Nanobody variants against a DUF3572 domain-containing protein

The target is a DUF3572 domain-containing protein from Devosiaceae.

Target sequence: MRDRVDTQELLAVGDACLSWLAADVNELERFMALAGYSPQRLRESVGTRALAEGLVDYFGRHEALLLAMCANAGLDVNRVMRLWHGLNPQS

Starting nanobody, numbered sequentially along its chain: QLQLVESGGGLVQAGGSMRLSCAASGSIENDIMGWHRQAPGKQRELVAAILGTITAYDDSVKGRFTISRDNTKNTVYLQMNSLKVEDTAVYYCARLELGITRKIYWGQGTQVTVSS

The predicted pose of the binder on its target:
């Protein structure tokens, strides 16, 4: 558990990531395959911290995708990268 | 066999509002539902999508269009406000099944015409 990450901000960013993927089914399916989500498990996981962490991690590892999502959602990419670093402290 | 039936299209003046409905013959709770549109001479493009409570919109309609669903009626809606002439198109309801054998189910389409 990563206690230093703001849960409300993480959930909000996760929702933005998922909104991006809902509009790009090919990318959504790539995320699901990598993170091990079936369609049913994904639907049941909407709104959970675990899904939000997986989404932020996925986007944080794909710079072009992260920039596009942030531009679309009106998010500050630097704030999202802070969340990503909070989830991945070894960097 | 899932069927999708759109309704609510028609003629409207620029600046006006219109609500499209898409009735599904089965449960839509667990799928991505969406609205697409195709203007004359253009490719069909995504307008809005909904997955559970998560919604997504094309930039050209953000702030003007709202997708919603009523799972008890197996119906998806598209509320269109501040309509522009460039919104003129045939609007299609779509259901996307996720998984190994992905399928897209389309409705028949409903014409929306925005006059200036």
């Amino acid at each position: 558990m990563r206690d230093r990450v703001d849960t409300q901000e993480l959930l909000a960013v996760g929702d933005a990531c998922l909104s991006w993927l809902a509009a790009d089914v090919n990318e959504l399916e790539r995320f699901m395959a990598l993170a091990g989500y079936s369609p049913q498990r994904l639907r049941e996981s909407v709104g959970t911290r675990a899904l939000a962490e997986g989404l932020v991690d996925y986007f944080g590892r794909h710079e072009a995708l992260l920039l596009a999502m942030c531009a679309n959602a009106g998010l500050d990419v630097n704030r999202v990268m802070r969340l990503w670093h909070g989830l991945n402290p070894q960097s | 066999q899932l069927q999708l039936v759109e309704s609510g299209g028609g003629l409207v003046q620029a600046g006006g509002s219109m609500r499209l409905s898409c009735a599904a013959s089965g449960s839509i709770e667990n799928d991505i539902m969406g609205w697409h549109r195709q203007a004359p001479g253009k490719q069909r493009e995504l307008v809005a999508a909904i997955l559970g409570t998560i919604t997504a919109y094309d930039d050209s309609v953000k702030g003007r269009f709202t997708i919603s669903r009523d799972n008890t009626k197996n119906t998806v809606y598209l509320q269109m406000n501040s309509l522009k002439v460039e919104d003129t198109a045939v609007y299609y309801c779509a259901r996307l099944e996720l998984g190994i054998t992905r399928k897209i189910y389309w409705g028949q389409g409903t014409q929306v015409t925005v006059s200036s």

All structures and binding outcomes here are computed predictions, not measurements.

1. Q: The binder's Ile54 in CDR2 rests against target Asp15, Leu18, Ser19 and Val46. In CDR3, Leu96 touches target Val25, and Leu98 meets target Leu28, Glu29, Met32 and Pro39. What follows from mutating Ile54 to Phe, Leu96 to Val and Leu98 to Trp? A: Predicted affinity decreases, so the starting nanobody remains the working design. The variant cannot be placed reliably on the target. The aromatic rings may be too bulky, but no mutation is tested alone.

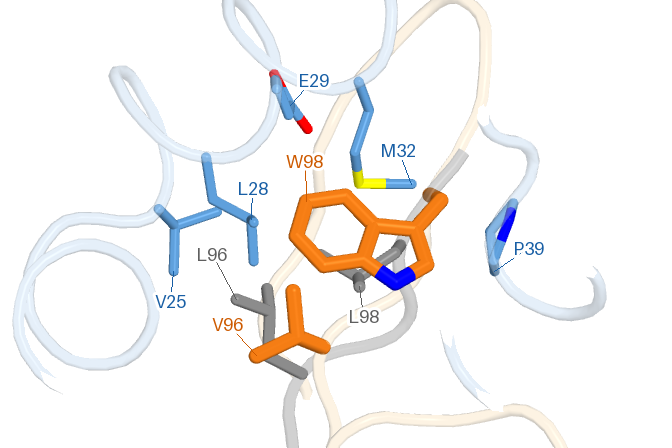
Leu98 to Trp and Leu96 to Val, with old side chains in gray, new ones in orange, and target Val25, Leu28, Glu29, Met32 and Pro39 in blue. Throughout, dashed lines are the polar contacts of just the one model drawn; the discussion ignores those that don't recur across predictions.

2. Q: Binder Thr53 grazes target Val46, and Ile54 covers the patch around target Leu18. Binder Arg102 touches target Val25, hydrogen-bonds to Asn26 and forms a salt bridge with Glu29. How do Thr53 to Ile, Ile54 to Leu and Arg102 to Lys fare? A: They are predicted to impair binding and are dropped. The binding geometry is uncertain, so contacts cannot explain the result.

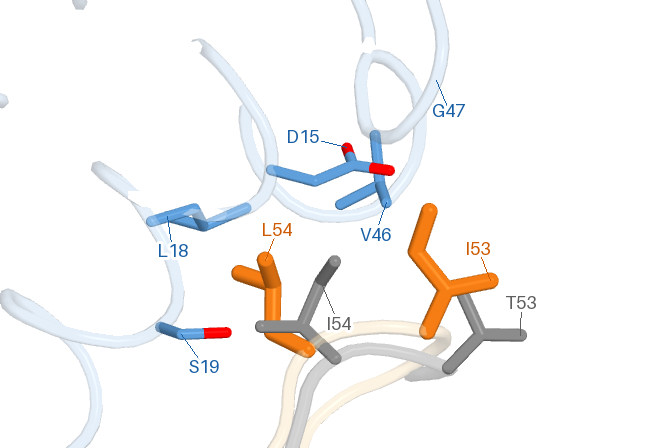
Ile54 to Leu and Thr53 to Ile, overlaid on the earlier pose, near target Asp15, Leu18, Ser19 and Val46.

3. Q: Binder Thr55 in CDR2 makes a backbone hydrogen bond to target Ser19. What does Thr55 to Leu do alone? A: It is expected to reduce affinity, and the working design is unchanged. No dependable model of the complex emerges. A backbone bond needs no particular side chain, so the old contact offers little explanation.

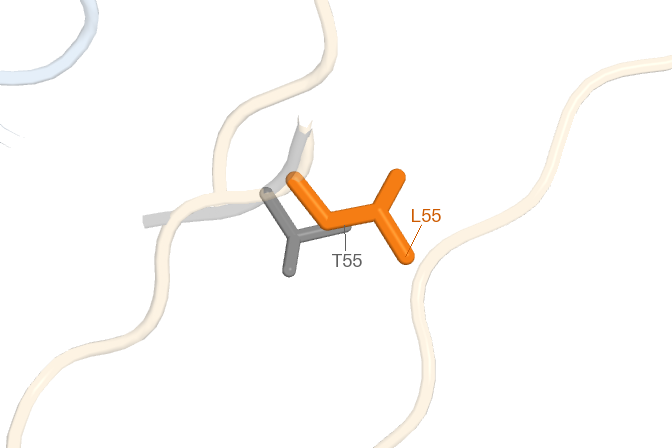
Thr55 to Leu, with no target residue close enough to be drawn.

4. Q: Binder Asn30 in CDR1 lies against target Arg43 and hydrogen-bonds to it. What is the effect of Asn30 to Val? A: Predicted affinity increases, and Val30 enters the working design. Valine gives up the hydrogen bond and only brushes target Pro39 and Arg43. That bond appears dispensable, though the new contacts do not account for the gain.

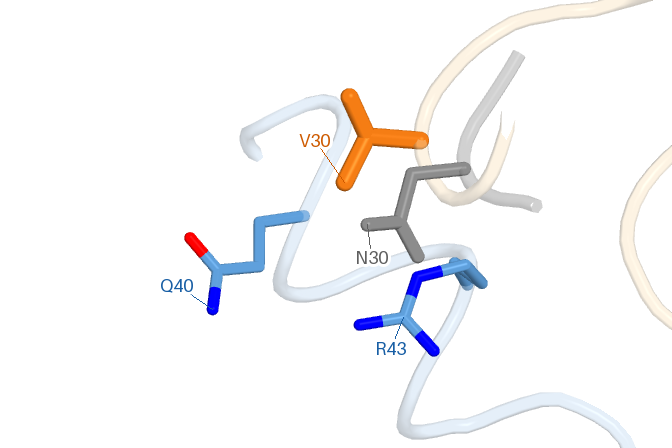
Asn30 to Val beside target Gln40 and Arg43.

5. Q: Binder Leu51 touches target Leu18, Ala56 lightly meets target Ser19, Ala22 and Ala23, and Leu98 sits against target Leu28, Glu29, Met32 and Pro39. What happens with Leu51 to Lys, Ala56 to Glu and Leu98 to Thr? A: The set is expected to reduce affinity greatly and is discarded. Its placement on the target is unresolved. Bringing charged or polar groups to largely nonpolar surfaces is a plausible cause.

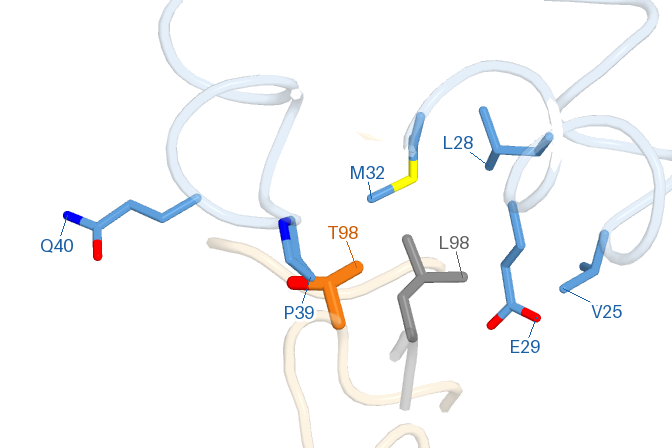
Leu98 to Thr, overlaid on the earlier pose, near target Leu28, Glu29, Met32 and Pro39.

6. Q: Binder Gly52 has no lasting target contact, Thr55 bonds through its backbone to target Ser19, and Arg102 now touches target Val25 and Glu29 while hydrogen-bonding to Asn26. What comes of Gly52 to Gln, Thr55 to Leu and Arg102 to Leu? A: They are predicted to improve binding greatly, and all three are kept. Gln52 hydrogen-bonds to the backbone of target Arg43 and touches Val46, Leu55 retains the backbone bond, and Leu102 meets target Glu29 and Pro39. The binder shifts: among other changes, Ile32 reaches target Ala22, and Leu98 trades contact with target Leu28 for a backbone bond to Arg43. Since Leu55 alone is unfavorable, the gain probably depends on one or both of its companions.

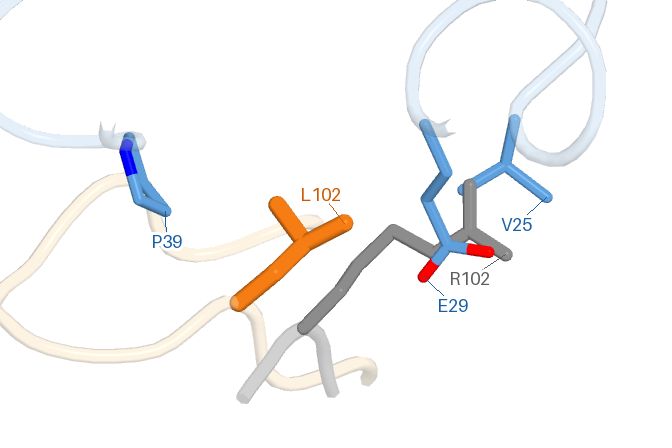
Arg102 to Leu, with the old binder overlaid on the new pose, near target Val25, Glu29 and Pro39.

7. Q: Binder Ala56 now rests on target Ser19, and Ile100 in CDR3 skims target Pro39. How do Ala56 to Gly and Ile100 to Leu perform? A: Predicted affinity decreases sharply, and neither is retained. Leu100 remains peripheral, while Gly56 has only faint contact with target Ser19. Losing alanine's methyl group and loosening the backbone may be responsible, though the two mutations are not separated.

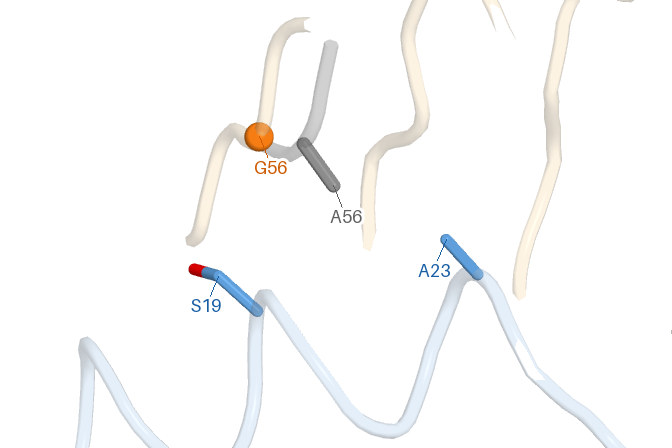
Ala56 to Gly beside target Ser19 and Ala23.

8. Q: Binder Ile100 still makes only glancing contact with target Pro39. What does Ile100 to Asp do? A: This mutation is expected to enhance affinity and joins the working design. Asp100 just reaches target Pro39 and Gln40. Elsewhere, binder Tyr57 gains a backbone hydrogen bond to target Asn72, and Leu51 loses touch with target Val46. Both changes also occur in round 7, so a likelier reason is that a charged group suits this apparently exposed edge.

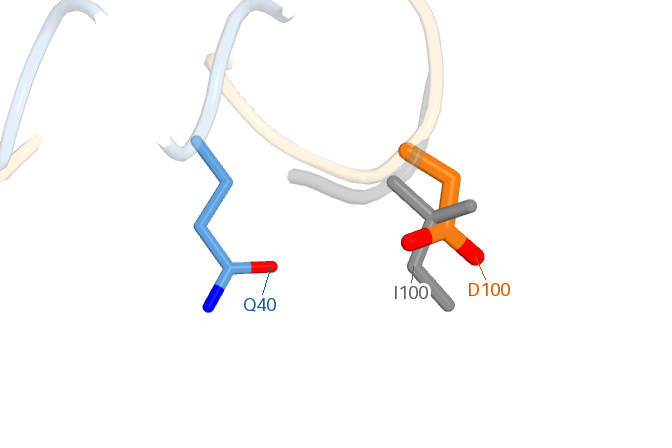
Ile100 to Asp beside target Gln40.

9. Q: Binder Leu55 holds the backbone bond to target Ser19, and Leu96 leans on target Val25. What results from Leu55 to Ile and Leu96 to Asp? A: The pair is predicted to impair binding severely and is set aside. No trustworthy bound arrangement is found. Burying a carboxylate against valine would be costly, although branching near the backbone at position 55 could also contribute.

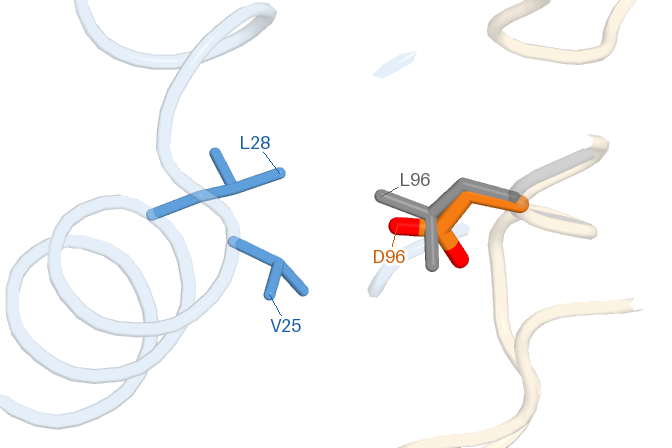
Leu96 to Asp, overlaid on the earlier pose, near target Val25 and Leu28.

10. Q: Binder Val30 now lies against target Arg43, Gln52 bonds to that arginine's backbone and touches target Val46, and Leu96 contacts target Val25. What about Val30 to Asp, Gln52 to Gly and Leu96 to Ile? A: Predicted affinity decreases steeply, so the working design stands. Asp30 forms a salt bridge with target Arg43 and Ile96 still meets Val25, but Gly52 makes no stable contact, and binder Asp59 loses its hydrogen bond to target Asn72. Removing the glutamine may outweigh the new charge pair.

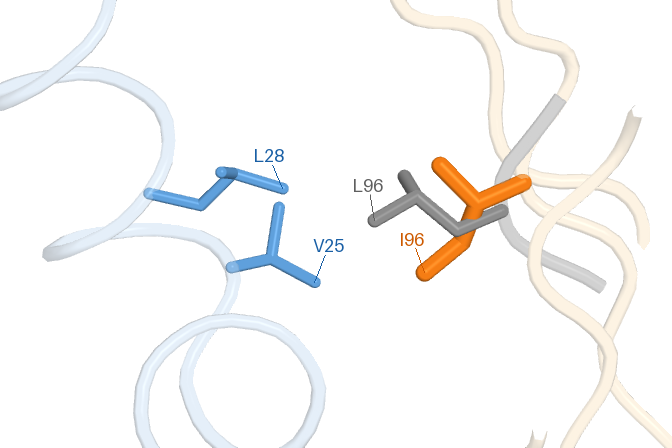
Leu96 to Ile beside target Val25 and Leu28.

11. Q: Binder Ile32 in CDR1 sits against target Ala22. How does Ile32 to Phe turn out? A: It is expected to reduce affinity greatly, and isoleucine stays. The ring reaches target Leu18 as well as Ala22. However, binder Gln52 loses its bond to target Arg43, and Ile54 loses its packing against target Leu18 and Ser19. The larger side chain seems to push CDR2 out of position.

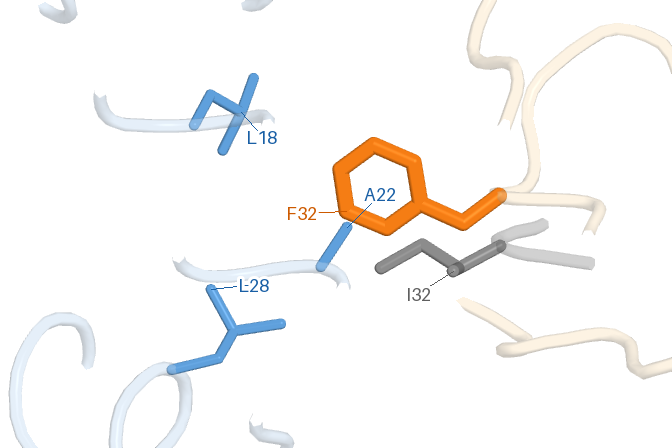
Ile32 to Phe among target Leu18, Ala22 and Leu28.

12. Q: Binder Ile32 contacts target Ala22, while Asp100 brushes target Pro39 and Gln40. What follows from Ile32 to Leu and Asp100 to Pro? A: A large decrease in predicted affinity rules the pair out. The complex is too uncertain for contacts to be read. Proline may distort CDR3, or position 32 may need isoleucine's shape.

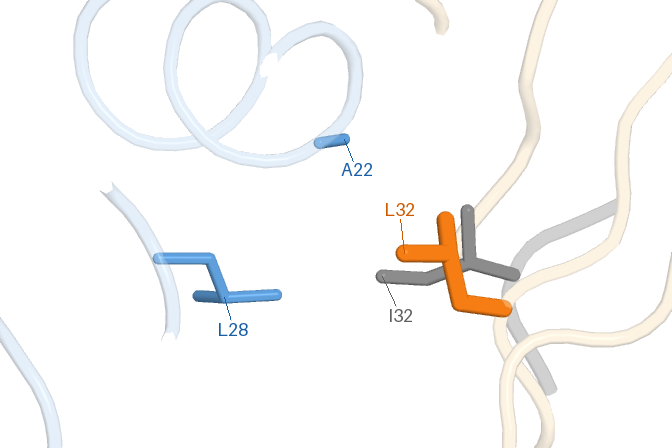
Ile32 to Leu beside target Ala22 and Leu28.

13. Q: Binder Tyr57 in CDR2 makes a backbone hydrogen bond to target Asn72. What is the effect of Tyr57 to His? A: The mutation is predicted to impair binding badly and is not kept. No reliable placement results. The backbone contact does not explain this; the tyrosine ring may help support the binder's local structure.

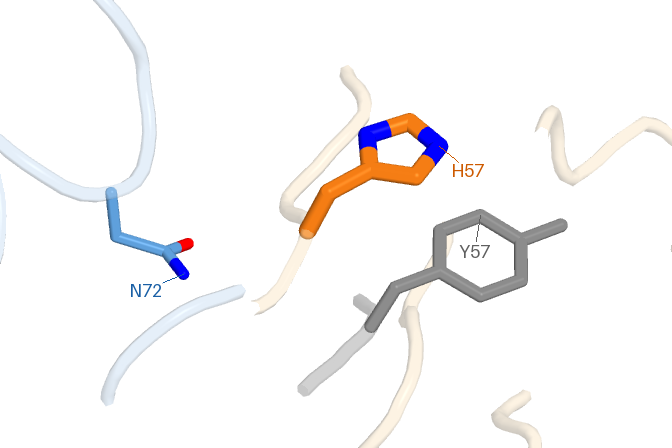
Tyr57 to His beside target Asn72.

14. Q: Binder Leu51 meets target Leu18, and Ala56 meets target Ser19. How do Leu51 to Asp and Ala56 to Ser fare? A: Together they are expected to reduce affinity sharply, leaving the working design as it is. The variant has no well-defined binding mode. A charge facing the target's nonpolar Leu18 is a likely penalty, but the serine may share the blame.

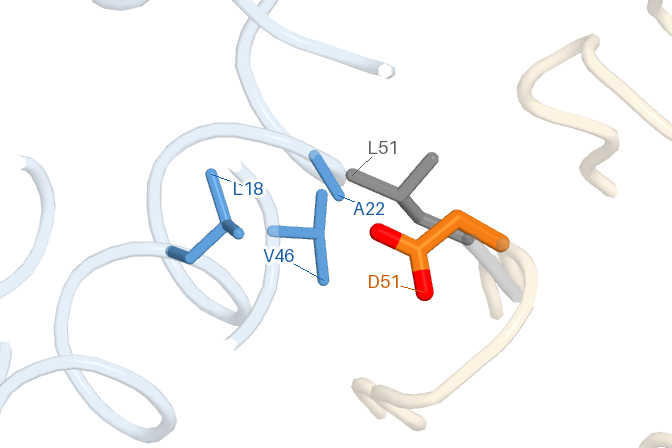
Leu51 to Asp, overlaid on the earlier pose, near target Leu18, Ala22 and Val46.

15. Q: Binder Ile54 spans target Asp15, Leu18 and Ser19, Ala56 touches target Ser19, and Leu96 touches target Val25. What happens with Ile54 to Thr, Ala56 to Ser and Leu96 to Ile? A: Predicted affinity decreases by a wide margin, and none is carried forward. Ser56 adds a hydrogen bond to the backbone of target Ser19, and Ile96 keeps its contact. Yet Thr54 no longer reaches target Asp15, and binder Tyr57 and Asp59 lose their bonds to target Asn72. These losses probably exceed what the new bond supplies.

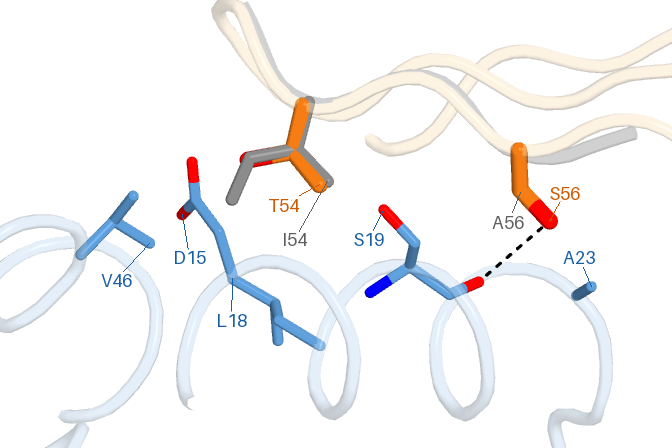
Ile54 to Thr and Ala56 to Ser near target Asp15, Leu18, Ser19 and Ala23.

16. Q: In CDR3, binder Leu96 rests on target Val25, while Ile104 has no consistent target contact. What comes of Leu96 to Val and Ile104 to Lys? A: The pair is predicted to improve binding, and both enter the working design. Val96 maintains the contact with target Val25, and Lys104 now lies against it too. Lysine's long hydrocarbon stem may help cover the valine while its charge stays in water, but neither mutation can be credited alone.

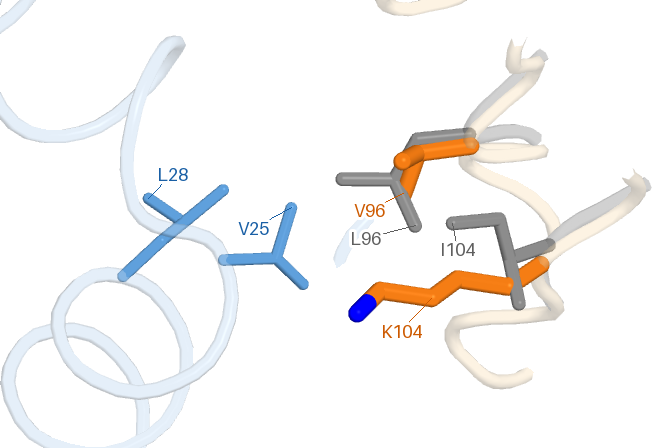
Leu96 to Val and Ile104 to Lys beside target Val25 and Leu28.

17. Q: Binder Leu51 in CDR2 lies against target Leu18. What does Leu51 to Ile do? A: It is expected to reduce affinity greatly, so leucine remains. Ile51 still touches target Leu18, but binder Tyr57 loses its backbone bond to target Asn72. Moving the branch closer to the backbone may disturb CDR2, suggesting that shape matters here as well as hydrophobicity.

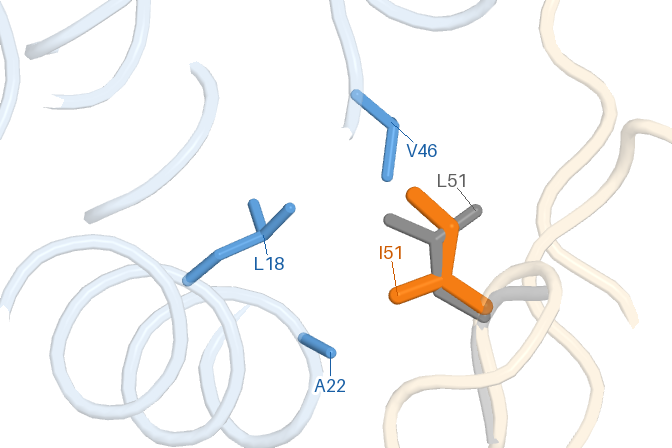
Leu51 to Ile among target Leu18, Ala22 and Val46.

18. Q: Binder Ile54 covers target Asp15, Leu18 and Ser19, and Asp100 grazes target Pro39. What results from Ile54 to His and Asp100 to Val? A: Predicted affinity decreases strongly, and both are dropped. His54 keeps those contacts and adds a hydrogen bond to target Asp15, while Val100 stays marginal. The contacts do not explain the loss; partly burying histidine or giving up the favorable aspartate could contribute.

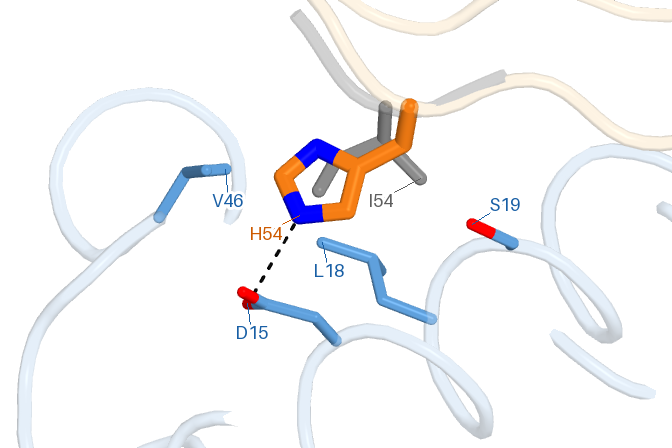
Ile54 to His near target Asp15, Leu18, Ser19 and Val46.

The best design overall is the working design from round 16, with far higher predicted affinity than the start. It carries Asn30 to Val, Gly52 to Gln, Thr55 to Leu, Leu96 to Val, Ile100 to Asp, Arg102 to Leu and Ile104 to Lys, and its interface is modelled with confidence.

Final sequence: QLQLVESGGGLVQAGGSMRLSCAASGSIEVDIMGWHRQAPGKQRELVAAILQTILAYDDSVKGRFTISRDNTKNTVYLQMNSLKVEDTAVYYCARVELGDTLKKYWGQGTQVTVSS

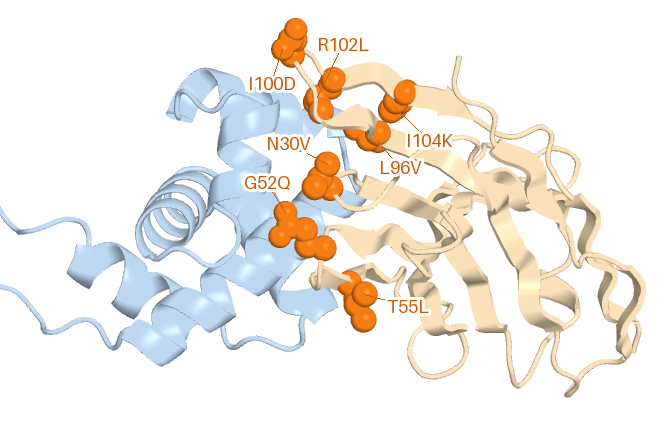
The whole final complex, with the target in pale blue, the binder in pale orange and side chains that differ from the start as orange spheres.

Against this target, the predictions favor closely fitted aliphatic side chains on the helical surface around target Leu18, Ser19 and Ala22, supplied by binder Ile32, Leu51, Ile54 and Ala56. They also favor mostly nonpolar contact from CDR3: Val96, Leu102 and Lys104 gather around target Val25, Leu102 extends to target Glu29 and Met32, and Leu98 lies against target Pro39 and Arg43. At the binder's edges, single mutations support valine over asparagine at position 30 and aspartate over isoleucine at position 100.

The favored hydrogen bonds often involve backbone atoms. They link binder Gln52 and Leu98 to target Arg43, binder Leu55 to target Ser19, and binder Tyr57 and framework residues Asp59 and Lys62 to target Asn72.

The predictions most directly disfavor Phe32, Ile51 and His57 in the binder, each tested alone. Combined mutations also argue, less firmly, against charges at positions 51 and 96, glycine at 52, and replacing Ile54, Ala56 or Leu98. They favor preserving the existing fit over adding a hydrogen bond or salt bridge at its expense.